Researcher: The target is a phosphohydrolase from Burkholderiales.

Target sequence: MKLLRLCTQHIRLNHPLPWNVHNEPGQLLLSKGFVLTSQDQIDALLARGMYVDQDEYEAAQKSSYAPEKRKDPFSLWGDILKRAGALLRQFHDNPQFAKDITDLSGQIHAAMQADQEVGTFEMMHGGATGYSVSHSLQTAFVASLAAERLGWSDSEKLALIRAALTMNIAMLDLQNTLATQTTPLTPAQRADIDSHPQRGRAMLEAAQVTCQDWLRTVEQHHVTVDGRDIPKDRTDISPLACMGHYTDVYLARISPRATRAAQAVNVAARDLFMKAGGADNPYAAAIIKEVGIYPPGSFVKLANGDTAVVVRKGETAVTPQVHSLISADGWAFPDSKLRDTAKPEFKVTASVPRGNVMLTLNRAKLFGYATA

Starting minibinder: SIAAEFDGFPAADLEEIDRRMAALRRRYVDGEDARRFTPAEREENRRKLEFLYAFYRMLHLPWR

Co-folded model of the target and the binder:
């Protein structure tokens, strides 16, 4: 038995081991498929020595590159991004739009079931093809994630995804224009914004959408009084529209614009909580509990001076699982280092704007998935 | 604004959150410095502080 010593990047918290793990004499420590749930335990075992049989390791690596391997979650989101862009931009020329959006919504739902935190990373890290398409996808993802926390049925979540993808269909070009505009809204732009829910519903009806949950959500998602939130006493507004509304508003605040920097995620979450009336608003509370203040894909500073990227949720919103990328001295680690931010030396001390991190990430490597 | 007082709060532990909340209640609701506000403004400040306290305390509770 030829043993290879494992290091931090080989062991993935909360994921099944891909091989048997041995101690230095060759005795079995952990079986293939065992799940380690404590980073302290992982660190202790690594310090004492965790080993894998070289042939088993090489076989697992070879299997990872097999052509018939299940799609990894990052490739699923790559496919979804491309398809969403095409479908939304080609609305007017697609007689199958209702079916194609329904199929895409199923793909989004399935990708979320495969790995929620990869989805959050892809939605929050950025890099989409345009503001309006990115916003539509982010809204669909975050709204469905919050709906799952609230125990909504698959039927309700799928209707919400379809609605969120399409609720701004009547103003996609205007959204892109406003993202780069430095001047105040014109009266015509204001009128377009105010009318877009009704126009969007009409567009979807003309495209053969008949689902009332979908249509009603699109019609109602922007119902405000004088630019204020949905009044608490409005019982004629569907729960799907409420979820779409709060998600849409939250994501708009964390998206950069020409006239202002994006709000930090923690500030946007706090302001959503305040505006929605606190913990008694189930929609805002669910969004905040699923996204947190350090979502996967965001960058943080640690107490030891490291700059890190968030990859997984921790036990609390202030203890995410992160990989250190840059040391306190400003040099990039050759291999990123998994950190337990519940420990005082790795406590998260601040958010770091994405523009301040000048590294290209190997996203699949950070999460322990094989890259193609 | 009252919200801006919390910009560094996510890094604080629960004990520090409680200490900062006591100081903010004195400044905005029931202390000498709070006299710069009307009674209606102090009541609004009180409601905002309770919401902010609930929010930041929630961040330290288990997700699940």
């Amino acid at each position: 038995m030829k043993l290879l010593r494992l290091c931090t990047q080989h062991i993935r918290l909360n994921h099944p081991l891909p091989w048997n793990v041995h101690n230095e004499p060759g005795q079995l420590l952990l079986s293939k498929g065992f799940v380690l749930t404590s980073q302290d335990q992982i660190d202790a075992l690594l310090a004492r020595g965790m080993y894998v049989d070289q042939d088993e390791y090489e076989a697992a690596q070879k299997s990872s590159y097999a052509p018939e391997k299940r799609k990894d979650p990052f490739s699923l989101w790559g496919d979804i991004l491309k398809r969403a862009g095409a479908l939304l931009r080609q609305f007017h020329d697609n007689p199958q739009f209702a079916k194609d959006i329904t199929d895409l919504s199923g793909q989004i739902h399935a990708a979320m079931q495969a790995d929620q935190e990869v989805g959050t990373f892809e939605m929050m890290h950025g890099g989409a093809t345009g503001y309006s398409v990115s916003h539509s996808l982010q809204t669909a993802f975050v709204a469905s994630l919050a709906a799952e926390r609230l125990g909504w049925s698959d039927s309700e979540k799928l209707a919400l995804i379809r609605a969120a993808l399409t609720m701004n269909i009547a103003m996609l070009d205007l959204q892109n224009t406003l993202a780069t505009q430095t001047t105040p809204l014109t009266p015509a732009q204001r009128a377009d914004i105010d009318s877009h829910p009704q126009r969007g519903r009409a567009m979807l009806e003309a495209a053969q959408v008949t689902c009332q949950d979908w249509l009603r959500t699109v019609e109602q998602h922007h119902v405000t009084v004088d630019g204020r939130d949905i009044p608490k006493d409005r019982t004629d507004i569907s729960p799907l529209a409420c979820m779409g509304h709060y998600t849409d508003v939250y994501l708009a605040r964390i998206s950069p614009r020409a006239t202002r920097a994006a709000q930090a995620v923690n500030v946007a979450a706090r302001d959503l909580f305040m505006k929605a009336g606190g913990a008694d608003n189930p929609y805002a509370a669910a969004i905040i509990k699923e996204v947190g203040i350090y979502p996967p894909g965001s960058f943080v500073k640690l107490a030891n001076g490291d700059t890190a990227v968030v990859v997984r949720k921790g036990e609390t919103a202030v203890t995410p699982q992160v990989h250190s990328l840059i040391s306190a001295d400003g040099w990039a680690f050759p291999d990123s280092k998994l950190r337990d931010t519940a420990k005082p030396e790795f406590k998260v001390t601040a958010s770091v704007p994405r523009g301040n991190v000048m590294l290209t990430l190997n996203r699949a490597k950070l999460f322990g998935y094989a890259t193609a | 604004s009252i919200a801006a007082e919390f910009d560094g709060f996510p890094a604080a532990d629960l004990e520090e959150i409680d200490r900062r909340m006591a100081a903010l209640r004195r400044r905005y609701v029931d202390g000498e410095d709070a006299r710069r506000f009307t009674p209606a403004e102090r009541e609004e400040n009180r409601r905002k502080l309770e919401f902010l306290y609930a929010f930041y305390r929630m961040l330290h509770l288990p997700w699940r």

Modeller: The structures and all changes in binding here are computed predictions, not measurements.

Researcher: What does p.Asp7Asn + p.Leu61Arg do to the starting binder?

Modeller: The modelled interaction stays about the same. In binder helix 1, Asp7 forms a salt bridge with target Arg270, which neutral Asn only grazes. Loop position 61 skims target Glu315 and Thr316 as either Leu or Arg. The salt bridge seems dispensable, although the paired edit could mask a cost. The starting design remains the parent, the best design so far.

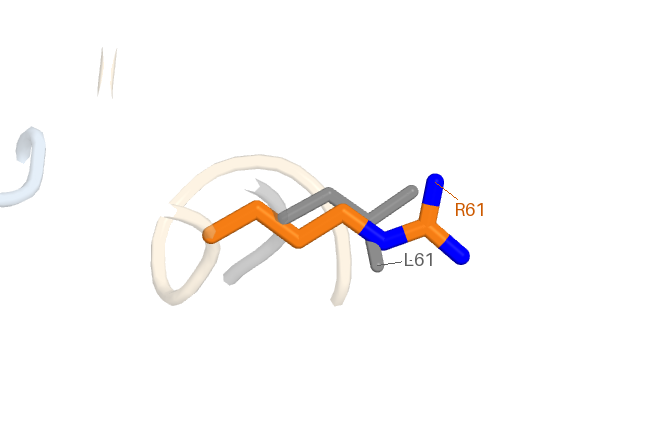
Close-up of p.Leu61Arg, with the old side chain gray and the new one orange; target residues, blue in close-ups, are too distant to appear here. Only one of the repeated predictions is pictured each time, with dashes for its possible hydrogen bonds; the discussion ignores those that don't recur across predictions.

Researcher: How does p.Leu52Arg fare in helix 4?

Modeller: It makes little difference to the modelled interaction. Like Leu, the new Arg rests against target Arg270 and Met274, though it brings a positive charge near that of Arg270. Its long hydrocarbon stem may substitute well enough for Leu. The edit is not kept.

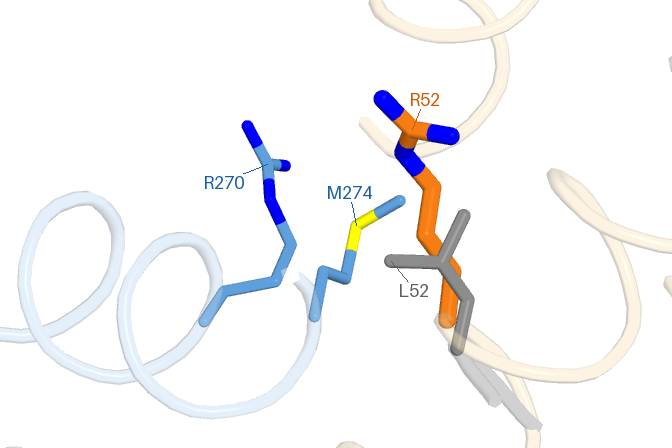
The p.Leu52Arg edit beside target Arg270 and Met274.

Researcher: And p.Phe6Gln + p.Phe55Lys?

Modeller: The modelled interaction gets far weaker, and the variant cannot be placed reliably on the target. In the parent, Phe6 of helix 1 only brushes target Arg270, while Phe55 of helix 4 nestles among target Ala269, Arg270, Phe273 and Ile288. Putting a charged Lys into that largely nonpolar patch is the likelier problem, but the edits are not separated.

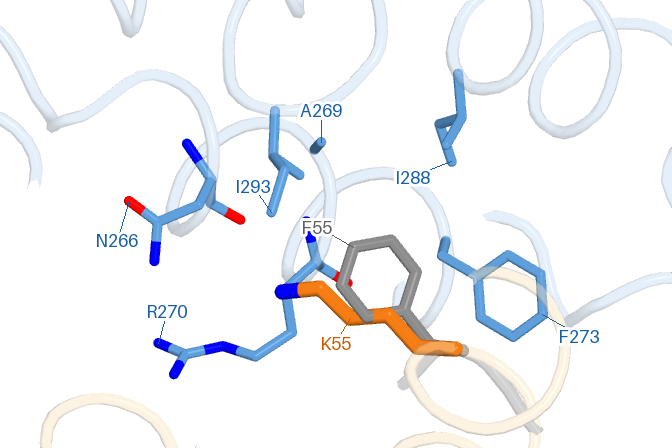
The p.Phe55Lys edit, laid onto the parent's pose, with target Asn266, Ala269, Arg270, Phe273, Ile288 and Ile293.

Researcher: What happens with p.Ala11Tyr in helix 1?

Modeller: It weakens the modelled interaction. Binder Ala11 lies against target Thr349 and makes a backbone hydrogen bond to target Lys347. Tyr instead meets target Asn266 and Ile293, hydrogen bonding to the former, while binder Ala12 picks up contact with Lys347. The bulky ring apparently gains less than it gives up.

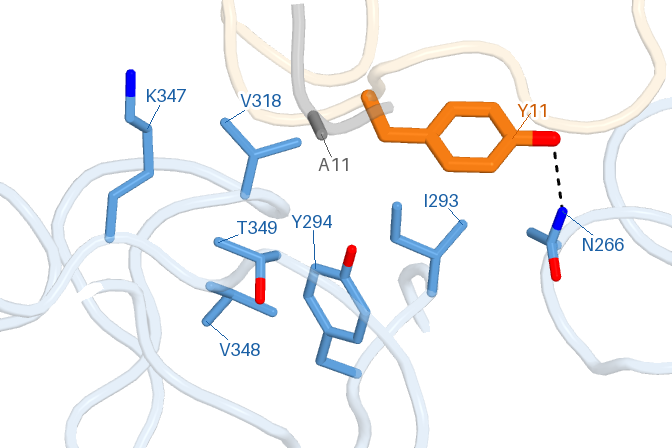
The p.Ala11Tyr edit with target Asn266, Ile293, Tyr294, Val318, Lys347, Val348 and Thr349.

Researcher: What about p.Leu59Glu + p.Pro62Arg?

Modeller: This variant has a much weaker modelled interaction, with no dependable bound arrangement. The parent's Leu59, in helix 4, sits against target Ile293 and Ala317 and shares a backbone hydrogen bond with Ala317. Loop residue Pro62 only skirts target Glu315 and Thr316. A carboxylate probably suits Leu's nonpolar site poorly, though losing proline's rigidity could also matter.

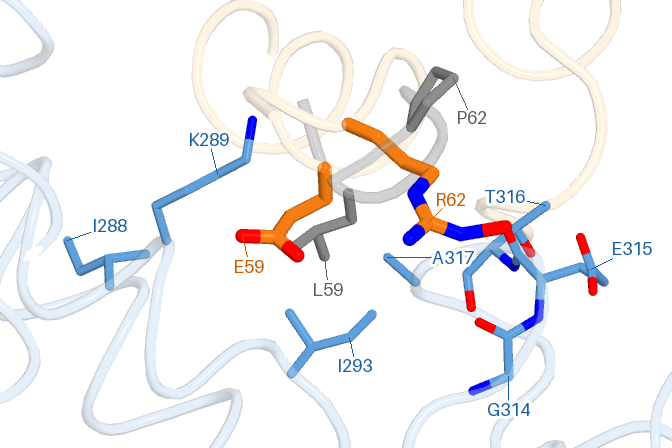
The p.Leu59Glu + p.Pro62Arg edits with target Ile288, Lys289, Ile293 and Gly314 through Ala317.

Researcher: How does p.Pro10Ala + p.Phe55Gly compare with the parent?

Modeller: The modelled interaction is far weaker, and where the binder sits becomes uncertain. Pro10 in helix 1 normally contacts target Asn266 and Ile293, and Gly leaves no side chain to fill the site of binder Phe55. Both edits remove nonpolar surface, so either could contribute.

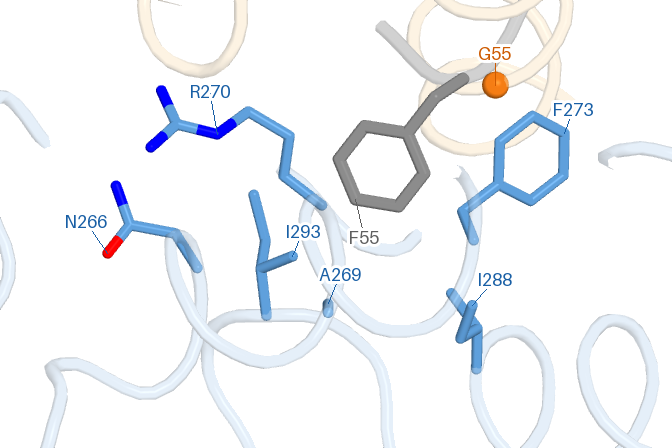
The p.Phe55Gly edit among target Asn266, Ala269, Arg270, Phe273, Ile288 and Ile293.

Researcher: What comes of p.Tyr56Asp + p.Leu61Tyr?

Modeller: The modelled interaction gets weaker. Tyr56 in helix 4 lies along target Arg270 and hydrogen bonds to it, whereas Asp keeps no lasting contact, perhaps being too short to exploit its opposite charge. Binder Tyr61 only grazes target Lys289, Glu315 and Thr316. The backbone hydrogen bond from binder Ala11 to target Lys347 also disappears. The starting design is still the parent.

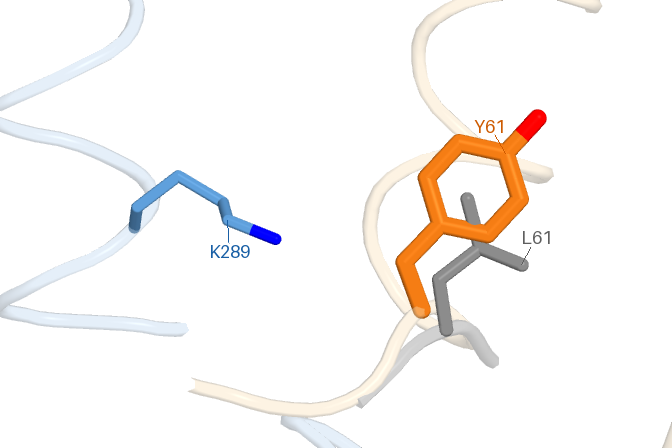
The p.Leu61Tyr edit near target Lys289.

Researcher: And p.Phe6Thr alone?

Modeller: The modelled interaction gets stronger. Where the Phe ring in helix 1 hardly reaches target Arg270, Thr makes a hydrogen bond to it. A small polar side chain plausibly serves this spot better than a large, little-used ring. Binder Trp63 also gains contact with target Glu290. This variant becomes the parent.

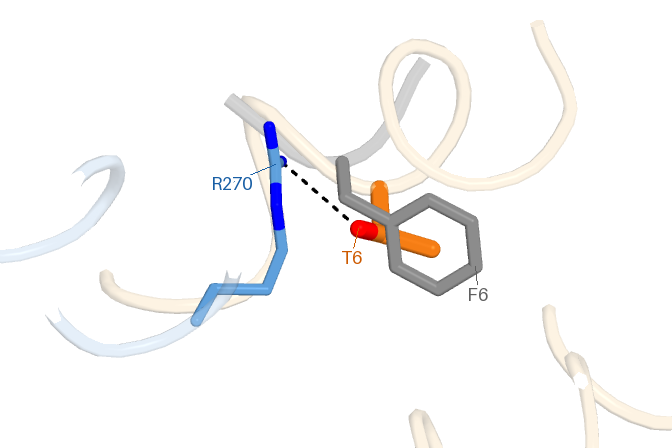
The p.Phe6Thr edit beside target Arg270.

Researcher: On that parent, what does p.Asp7Glu do?

Modeller: It leaves the modelled interaction essentially unchanged. Despite keeping the charge, the longer Glu loses the salt bridge to target Arg270. Contacts also lapse between binder Pro10 and target Asn266, and between binder Tyr56 and Arg270. As with Asn at position 7, the bridge appears to add little. The parent keeps Asp.

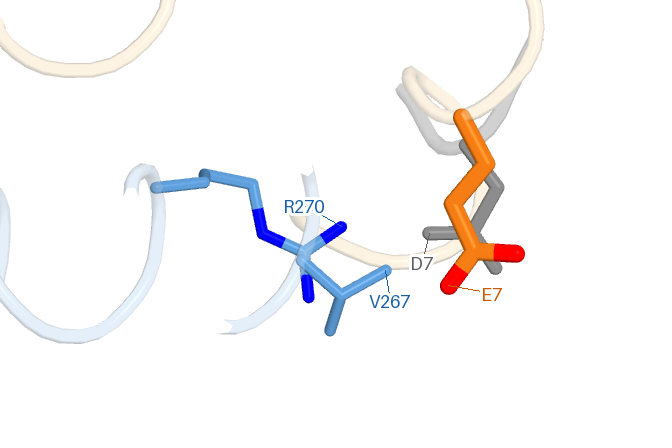
The p.Asp7Glu edit with target Val267 and Arg270.

Researcher: What is the outcome for p.Tyr56Gln + p.Leu61Tyr?

Modeller: A much weaker modelled interaction. In this parent Tyr56 leans on target Arg270, but Gln finds no stable partner, and Tyr61 stays peripheral. Binder Ala3 loses its backbone hydrogen bond to Arg270, while binder Pro10 and Leu52 part from target Asn266 and Met274, respectively. Losing the ring at 56 is the likely cause, yet both replacements there come with p.Leu61Tyr, which cannot be cleared of blame.

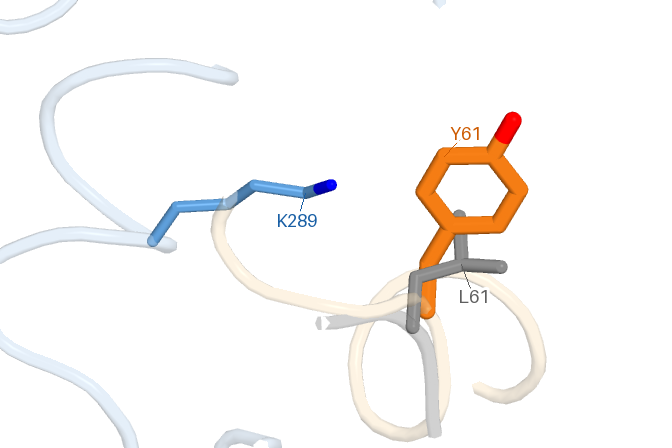
The p.Leu61Tyr edit and target Lys289.

Researcher: How about p.Phe55Ile?

Modeller: The modelled interaction weakens. Ile still touches target Ala269, Arg270 and Phe273 but misses Ile288, and the binder shifts. Helix 1 finds new contacts with target Asn266, Val267 and Ile293, while binder Ala3 and Asp7 lose their polar links to Arg270 and Pro10 leaves Asn266. Being hydrophobic seems insufficient at position 55; the ring's size and flat shape probably count.

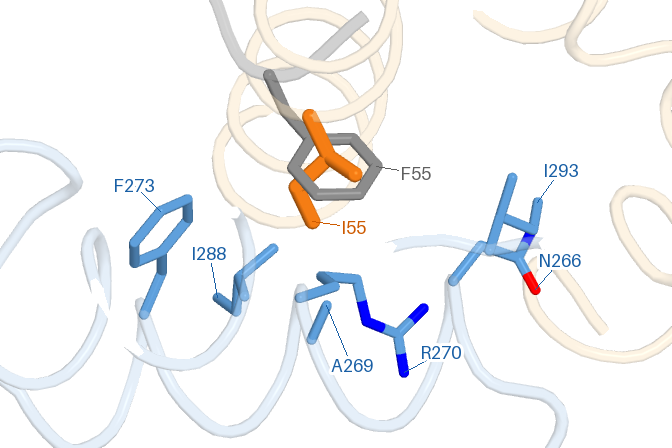
The p.Phe55Ile edit with target Asn266, Ala269, Arg270, Phe273, Ile288 and Ile293.

Researcher: What does p.Phe55Val + p.Tyr56Ala give?

Modeller: The modelled interaction becomes far weaker, leaving no trustworthy placement. Both of these neighbouring binder rings lie against target Arg270 in the parent, and the smaller replacements presumably cannot cover the same surface. The cost cannot be divided between them.

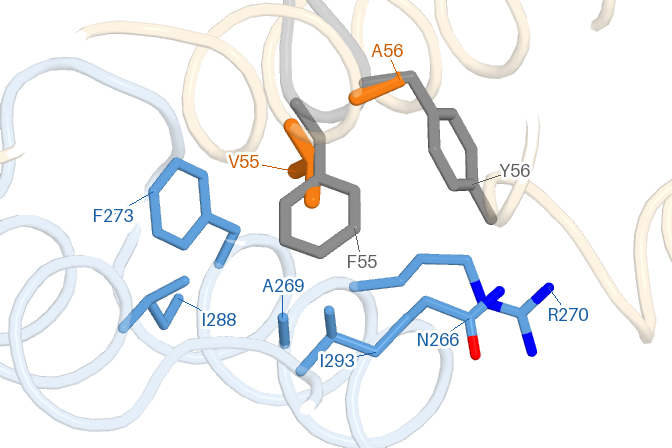
The p.Phe55Val + p.Tyr56Ala edits with target Asn266, Ala269, Arg270, Phe273, Ile288 and Ile293.

Researcher: And p.Ala3Ser + p.Leu52Asn?

Modeller: That pair makes the modelled interaction weaker. In helix 1, Ser3 lacks the backbone hydrogen bond that Ala makes to target Arg270. Asn52 only brushes target Arg270 and Met274, where Leu fits closely. Binder Pro10 and Ala11 also lose contact with target Asn266 and Thr349, respectively. Since Arg is tolerated at 52, Asn may simply offer too little hydrocarbon length, though Ser3 could share responsibility. The parent still carries only p.Phe6Thr.

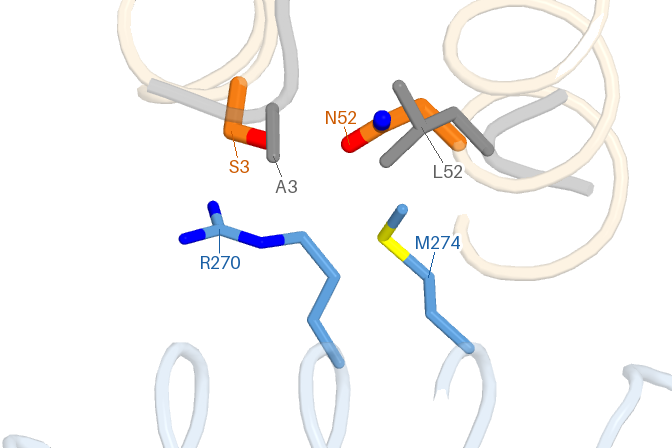
The p.Ala3Ser + p.Leu52Asn edits beside target Arg270 and Met274.

Researcher: How does p.Ala12Leu + p.Phe51Leu fare?

Modeller: It strengthens the modelled interaction. Binder loop position 12 only skims target Lys347, before and after. In helix 4, Leu51 keeps Phe's contacts with target Met274 and Gly277 but not Gly278, and binder Trp63 loses some contact with target Glu315. These contacts do not explain the gain, and neither edit can be credited alone. Both pass into the new parent.

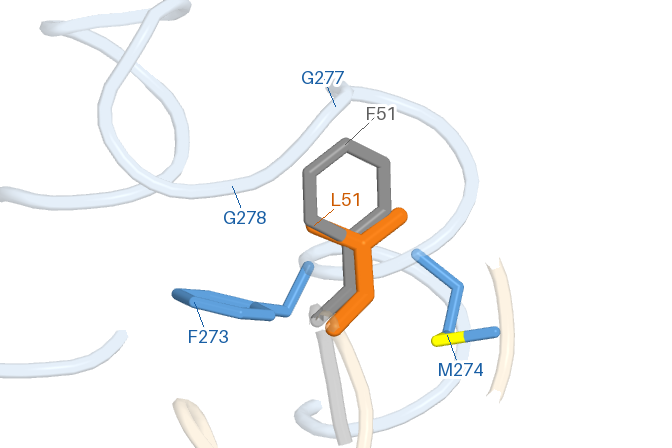
The p.Phe51Leu edit with target Phe273, Met274, Gly277 and Gly278.

Researcher: What about p.Trp63Arg, in the binder's C-terminal loop?

Modeller: The modelled interaction holds about level. Trp lies against target Lys289, Gly292, Thr316 and Ala317. Arg retains the last two and the backbone hydrogen bond with target Glu315, and adds hydrogen bonds involving target Arg149 and the Lys289 backbone. It also contacts the like-charged target Lys313, so gains and losses may cancel. Trp stays.

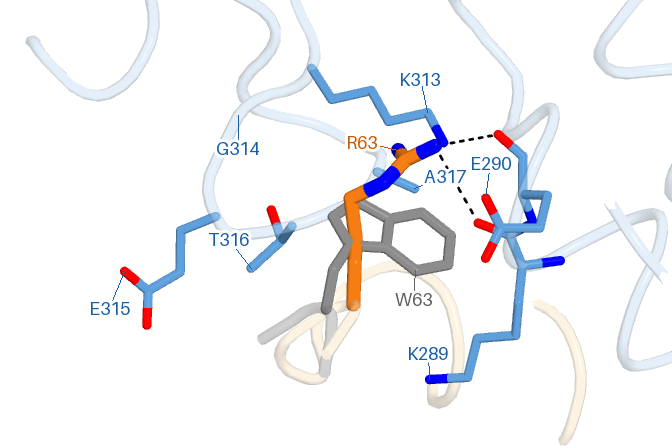
The p.Trp63Arg edit with target Lys289, Glu290 and Lys313 through Ala317.

Researcher: What does p.Phe55Ile do on this parent?

Modeller: Here the modelled interaction gets far weaker. Ile keeps target Arg270 and Phe273 but trades Ala269 for Ile288, which binder Met58 now also reaches. Binder Pro10 loses target Asn266, and binder Leu51 loses target Gly277. Again Ile seems a poor match for the ring's site, and the larger penalty suggests that an edit's cost depends on the surrounding sequence. Phe55 stays.

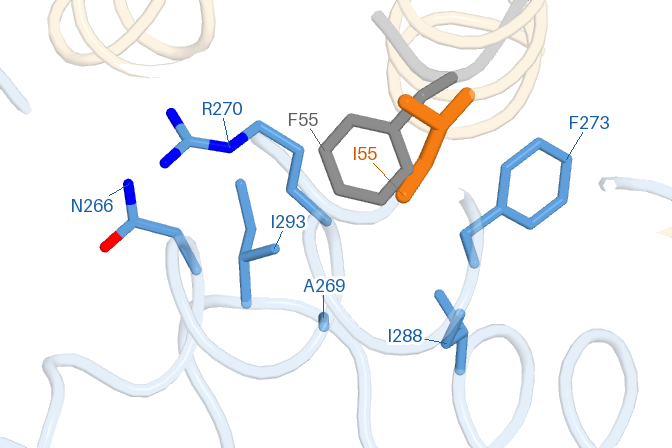
The p.Phe55Ile edit among target Asn266, Ala269, Arg270, Phe273, Ile288 and Ile293.

Researcher: Which design ranks highest overall?

Modeller: The one carrying p.Phe6Thr + p.Ala12Leu + p.Phe51Leu. Its modelled interaction is far stronger than the starting design's, and its interface is predicted with confidence.

Final sequence: SIAAETDGFPALDLEEIDRRMAALRRRYVDGEDARRFTPAEREENRRKLELLYAFYRMLHLPWR

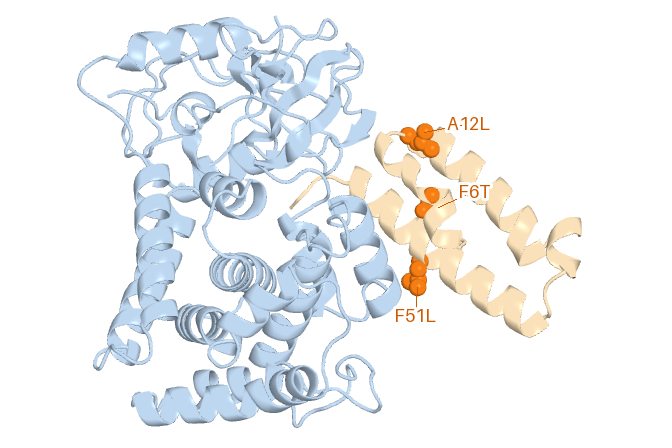
The whole final complex, with the target pale blue, the binder pale orange and side chains that differ from the start as orange spheres.

Researcher: So what does this target want from a binder?

Modeller: The predictions favor a largely nonpolar face on helix 4, covering target Ala269, Arg270, Phe273 and Met274 and extending to Ile293 and Ala317. Phe at binder position 55 has the clearest support. Paired edits also point to Tyr at 56 and Leu at 59, while 52 accepts Leu or the long stem of Arg.

In helix 1 they favor Ala over Tyr at 11 and Thr over Phe at 6, although Thr's hydrogen bond is not among the final design's contacts. Binder Ala3 and Pro10 remain against the target, and Leu at 12 and 51 is favored as a pair. Position 7 appears tolerant, and 63 takes Trp or Arg with its backbone bond to target Glu315 intact.

They argue against shrinking or charging position 55 and, less certainly, against a charge at 59, a short polar side chain at 52 or losing the ring at 56.